The target is an ATP synthase F1 complex delta/epsilon subunit N-terminal domain-containing protein from a Candidatus Saccharibacteria bacterium.

Target sequence: MAFGKKKAAVAPKEEAKPQKKEELKDEKGKPLMHVKVYAPFKNYFDEPAYSISAENHTGPFDILPRHHNFMTLMSACEMKIVAPTGDKTIRITRAVMHVKADQVVVFLDV

Starting nanobody (VHH), numbered sequentially: QVQLQESGGGSVQAGGSLTLSCAASGYISSNNLIGWFRQAPGKENEGVAAILLITGSTTYADSVKGRFTISRDNAKDTVYLRMNSLKPEDTAIYYCASQDITTDTGGRYRYWGQGTQVTVSS

A model of the two together, with the target as the first chain:
């Protein structure tokens, strides 16, 4: 399934033509990724971002736009999100992070 | 495609117990979050309990903490809600729902069961 392919499982009527996924960028062309941070009944962040810094069992790491597919269990850390709307820090005790196609999902309280 | 089926609802006196089951058919990955929701007549749908399959981590609404327990049968694609010390205010239709936390983001549960009625009388 790698690159150059898309699946229209969710929106059959929105078929459209085969299309490249538009890369998210700010008004100056700087790359962005969409970041969602949430728990089963609460949302904490849902905006474009330039970067995320966090930690897992191997130590600190950063996620930038265009990152390869990646899923990890996050360790306790202060997760830092740099975004057009400003920087944000969210304290993590344990979380699951999933990165795919410039979408970053952080699911808290795991 | 995931299909969910609730069972185990019924009527019980206050202080009693019931266990609801949510059987899943179709493909369920470990990335699924399975939640129980309830809706009383004239009220909004509210989250009750959820379990993340990959870690087994559980979350409860404050109104049910200490009384309800969500669990999973490792041998079957079935999630349970054990409800103890039931109160009349627990009367509602209970729904099982699922989302894949990697694709169904935003707290939106993509698949829903048809619901099972729980009635708690004084």
């Amino acid at each position: 399934m790698a690159f150059g392919k898309k699946k229209a499982a969710v929106a059959p009527k929105e078929e459209a033509k085969p299309q490249k996924k538009e890369e998210l960028k700010d008004e100056k062309g700087k790359p962005l990724m969409h970041v969602k941070v949430y728990a089963p009944f609460k949302n904490y962040f849902d905006e474009p971002a330039y970067s995320i810094s966090a930690e897992n069992h191997t130590g600190p790491f950063d996620i930038l736009p265009r990152h390869h597919n990646f899923m990890t269990l996050m360790s306790a850390c202060e997760m830092k999100i740099v975004a057009p709307t400003g920087d944000k820090t969210i304290r993590i005790t344990r979380a699951v992070m999933h990165v795919k196609a410039d979408q970053v999902v952080v699911f808290l309280d795991v | 495609q995931v299909q969910l089926q609730e069972s185990g609802g019924g009527s019980v006196q206050a202080g009693g117990s019931l266990t609801l089951s949510c059987a899943a058919s179709g493909y369920i990955s470990s990335n699924n979050l399975i939640g129980w929701f309830r809706q009383a007549p004239g009220k909004e749908n509210e989250g009750v309990a959820a379990i993340l399959l990959i870690t087994g981590s559980t979350t409860y609404a404050d109104s049910v903490k200490g009384r309800f327990t969500i669990s999973r049968d490792n041998a079957k694609d079935t999630v349970y809600l054990r409800m103890n010390s039931l109160k009349p205010e627990d009367t509602a239709i209970y729904y099982c729902a699922s989302q894949d936390i990697t694709t169904d983001t935003g707290g939106r549960y993509r698949y829903w069961g048809q619901g099972t009625q729980v009635t708690v009388s004084s």

All structures and effects on binding described here come from computation rather than experiment.

L33F/I54Y is predicted to be neutral. In CDR1, F33 lies against target P40 and F107 just as leucine does, while in CDR2, Y54 gives up a marginal contact with target M71. Neither ring finds a new partner, and the starting design remains the current lead.

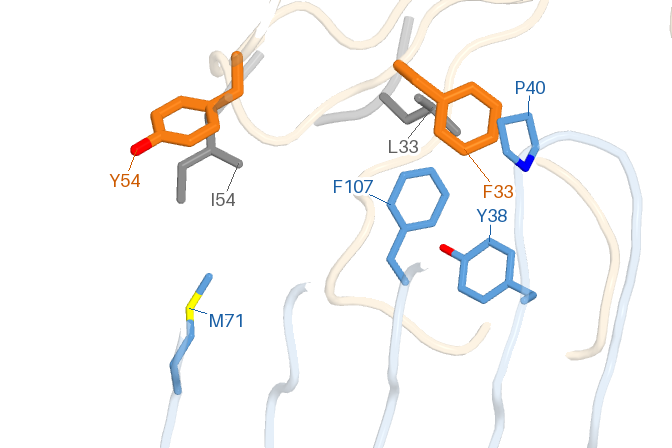
L33F/I54Y near target P40, M71 and F107, with old side chains gray, new ones orange and target residues blue. These views use one predicted model apiece and draw its polar contacts as dashes; some don't hold up in repeat predictions, and the text doesn't count them.

For T102S/G106P in CDR3, the predicted effect is negative. In the current lead, T102 rests on target H98 and G106 grazes target K36, Y38 and N43. The candidate cannot be placed reliably, so its contacts offer no explanation.

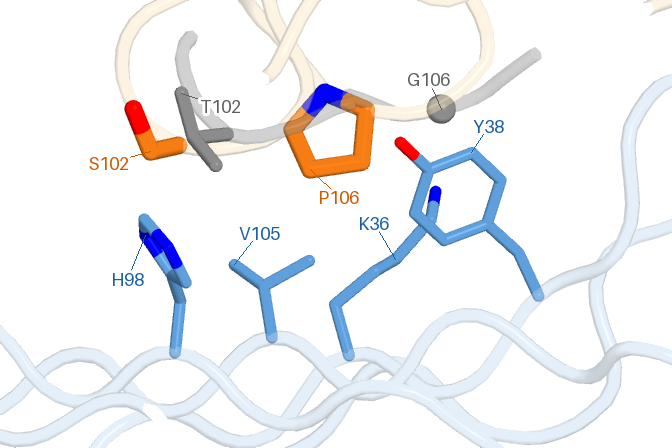
T102S/G106P beside target K36, Y38, H98 and V105.

S57G/T105S is predicted to be beneficial and becomes the current lead. CDR2 residue 57 loses its hydrogen bond to the target D109 backbone and most contact with target V110; CDR3 residue 105 leaves target V105. The binder shifts, however: T55 and T59 now bond to the backbones of target V110 and D109, respectively, and Q99 trades a bond to target Y38 for packing against target F107. The smaller residues may permit a better seating, though neither can be credited alone.

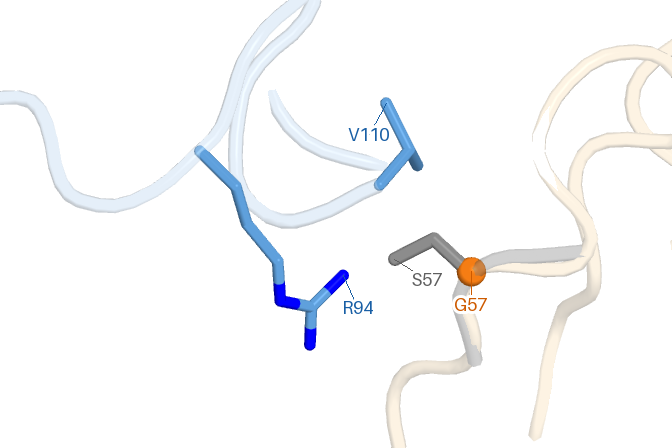
S57G near target R94 and V110, with the old binder overlaid on the new pose.

I101W/G106L is predicted to be tolerated, with no gain, and is not kept. In CDR3, I101 covers target V96 and F107; tryptophan also reaches target M71, M97, H98 and V105, and its backbone bonds to target Y38. L106 meets target F41, K42 and N43. The contacts do not explain why this broader coverage brings no advantage.

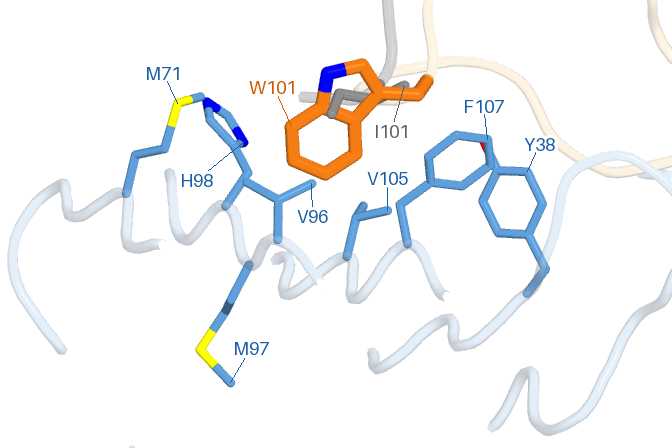
I101W among target Y38, M71, V96, H98 and F107.

G106R is predicted to be harmful. Where glycine only skims the surface, arginine forms a salt bridge with target D46, but the binder moves and Q99 comes off target F107. The charge pair may not repay that lost packing.

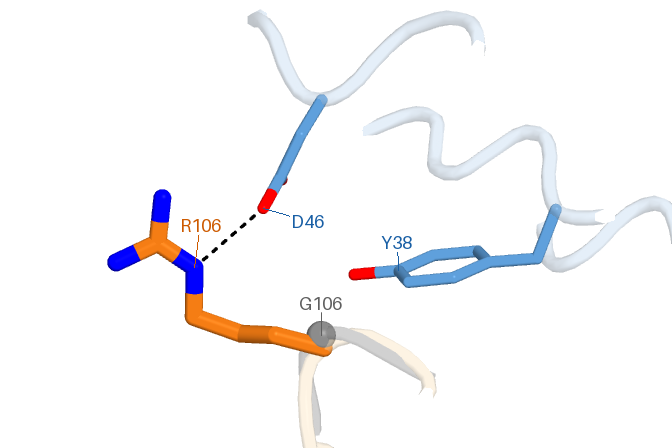
G106R with target Y38 and D46.

The CDR2 candidate A50G/L52F is predicted to be strongly deleterious. In the current lead, A50 sits against target P40 and F41, and L52 against target V96 and V110. Removing a methyl group and adding a bulky ring could spoil this nonpolar fit, but there is no dependable model of the new complex.

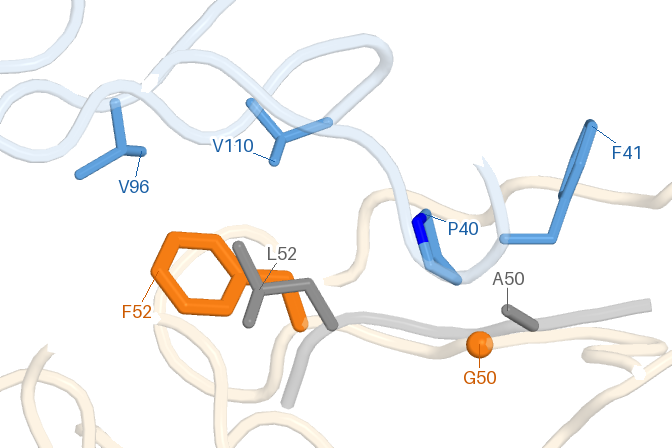
A50G/L52F with target P40, F41, V96 and V110.

On its own, G106P has a negative predicted effect. Proline turns glycine's glancing contacts into packing against target K36, Y38 and V105, yet the pose changes and Q99 again loses target F107. Its rigid backbone may constrain CDR3 unfavorably.

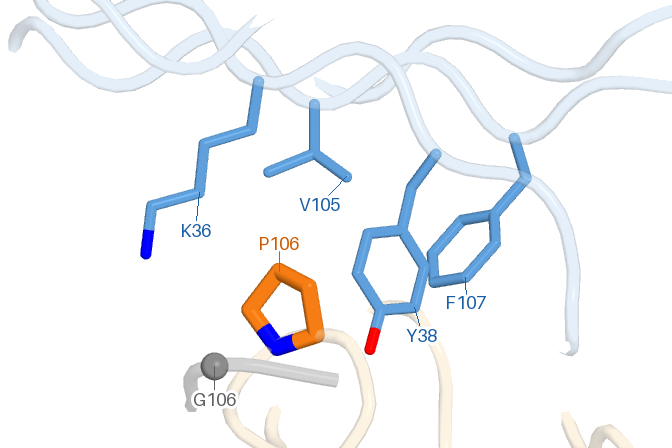
G106P near target K36, Y38, V105 and F107, with the old binder overlaid on the new pose.

L52H/G106E is predicted to be severely damaging. Histidine replaces the leucine facing target V96 and V110, and glutamate adds charge near target Y38. A polar ring plausibly suits two valines poorly, but the candidate's placement is uncertain and either substitution could be responsible.

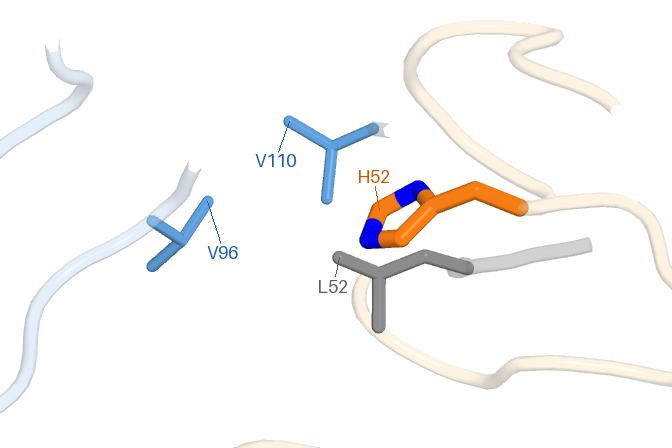
L52H beside target V96 and V110.

Y109L, in CDR3, is predicted to be deleterious. Tyrosine hydrogen-bonds to the target P40 backbone, whereas leucine has no hydroxyl and merely brushes target A11. Q99 also slips off target F107, and both losses probably contribute.

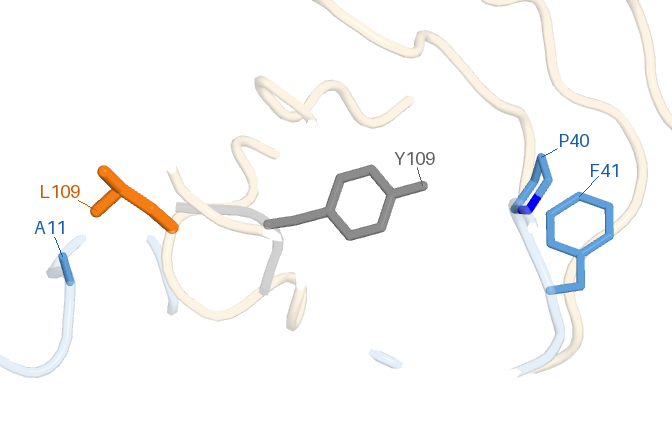
Y109L with target A11, P40 and F41.

The predicted effect of I101N is negative. Asparagine keeps contact with target F107 and gains a hydrogen bond to target Y38, but loses target V96, while T55 loses its bond to target V110. The new polar contact seems a poor exchange for hydrophobic coverage of these strands.

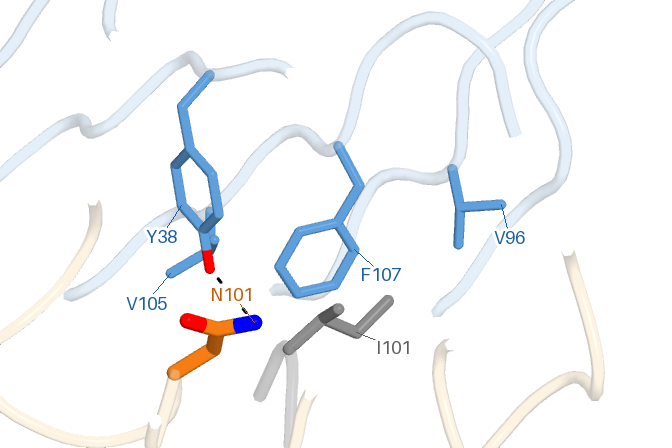
I101N among target Y38, V96, V105 and F107.

I101T/Y109F is predicted to be harmful. The shorter T101 reaches target F107 but not V96, and F109 lacks the hydroxyl needed to bond to the target P40 backbone. Both losses echo the single substitutions at these positions, and new hydrogen bonds from binder T55 and Q99 apparently fail to compensate.

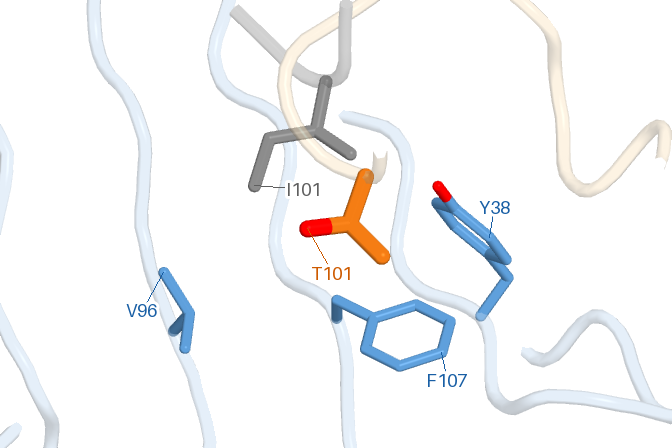
I101T with target Y38, V96 and F107.

T58A/R108L is predicted to be damaging. In CDR2, residue 58 loses its backbone hydrogen bond to target R94, presumably through the accompanying shift, since alanine has the same backbone groups. In CDR3, leucine drops arginine's contact with target K13. Q99 also leaves target F107, so the cause cannot be isolated.

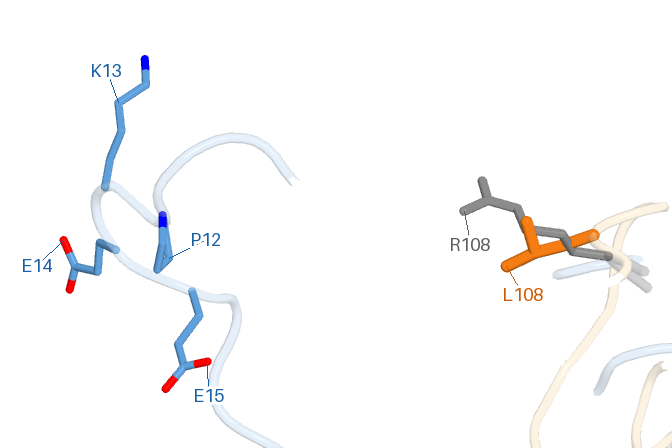
R108L near target P12, K13, E14 and E15.

A50G alone has a negative predicted effect. Without the methyl group, packing against target P40 and F41 dwindles to a faint touch on F41, and binder T55 and T59 lose their bonds to the target backbone. This small side chain appears to help seat CDR2.

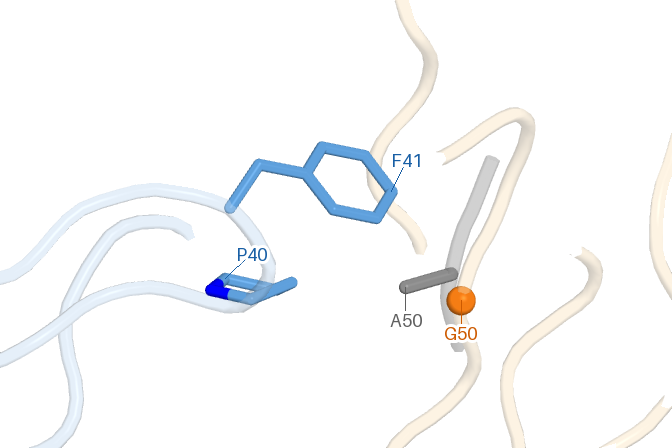
A50G beside target P40 and F41.

Q99L, in CDR3, is predicted to be advantageous and joins the current lead. Both residues lie against target F107, and although the pose adjusts, no new partner appears. Leucine probably suits the aromatic ring better, offering similar reach without a polar amide to bury.

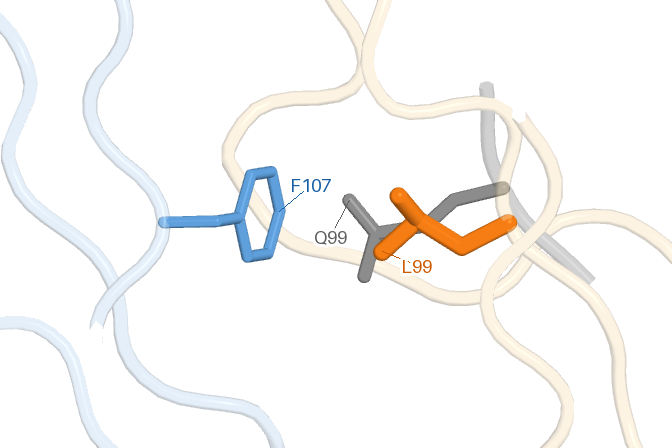
Q99L next to target F107.

L99V is predicted to be very harmful. Valine has no lasting contact with the target, so leucine's packing against target F107 disappears, although T59 picks up target F41. Hydrophobicity alone seems insufficient here: the side chain also needs length.

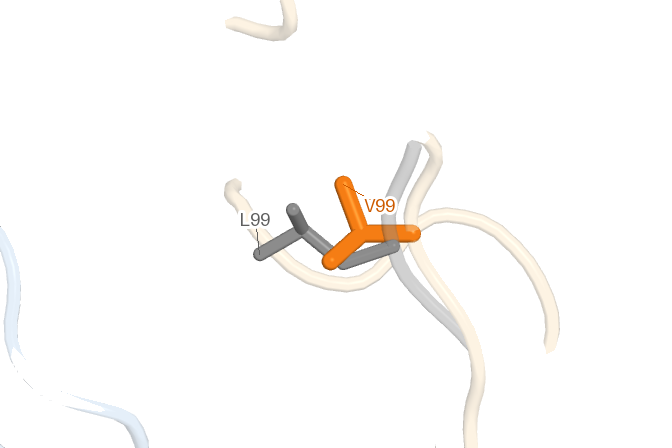
L99V with the old binder overlaid on the new pose and no target residue near enough to draw.

N31F/G106D is predicted to be helpful and is kept. In CDR1, phenylalanine turns a slight touch on target M71 into packing, a natural pairing of ring and methionine. The backbone of D106 now bonds to target Y38, and S105 gains backbone bonds to target K36 and Y38, plus a bond to target Q103. These gains apparently outweigh L33 leaving target F107 and D104 losing its salt bridge with target K36. Each substitution's share is unknown.

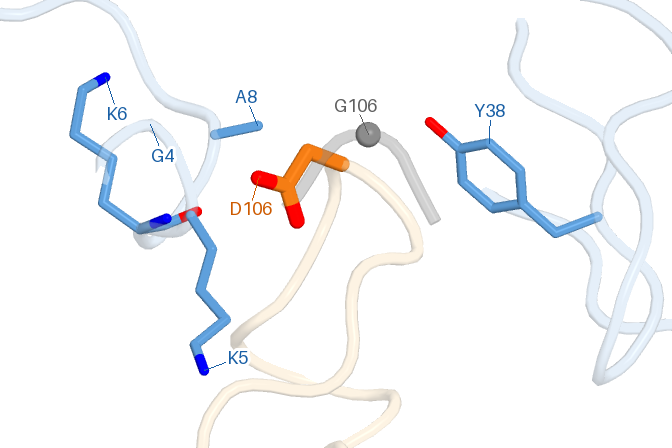
G106D with target K5, K6, A8 and Y38.

The best design overall carries N31F/S57G/Q99L/T105S/G106D. Relative to the start, the combined predicted effect is strongly positive, and the interface is modelled with confidence.

Final sequence: QVQLQESGGGSVQAGGSLTLSCAASGYISSFNLIGWFRQAPGKENEGVAAILLITGGTTYADSVKGRFTISRDNAKDTVYLRMNSLKPEDTAIYYCASLDITTDSDGRYRYWGQGTQVTVSS

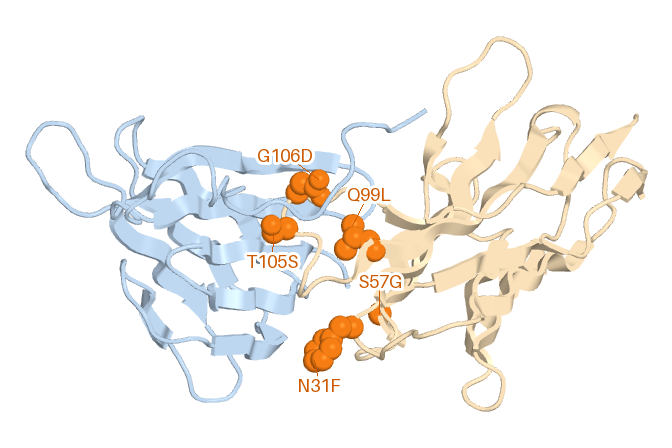
The final complex, with the target pale blue, the binder pale orange and substituted side chains as orange spheres.

The predictions favor a binder that covers the target's nonpolar strand residues: leucine at 99 to reach target F107, a sizeable hydrophobic residue at 101 across target V96 and F107, and T102 against target M71 and H98. Binder L33, A50 and framework F37 cover the target P40–F41 loop, and L52 meets target V110. Hydrogen bonds surround this packing, from Y109 to the target P40 backbone, from T58 and T59 to target R94 and D109, and from residues 105 and 106 to the target K36–Y38 strand. G57 with S105, and F31 with D106, are supported only as pairs.

The predictions argue against shortening binder residue 99, placing small polar residues at 101, removing the methyl at 50, replacing tyrosine at 109, or putting arginine or proline at 106. Rings at 52 are suspect, though seen only alongside other substitutions. Extra contacts alone are no assurance of a predicted gain, particularly when they displace existing packing.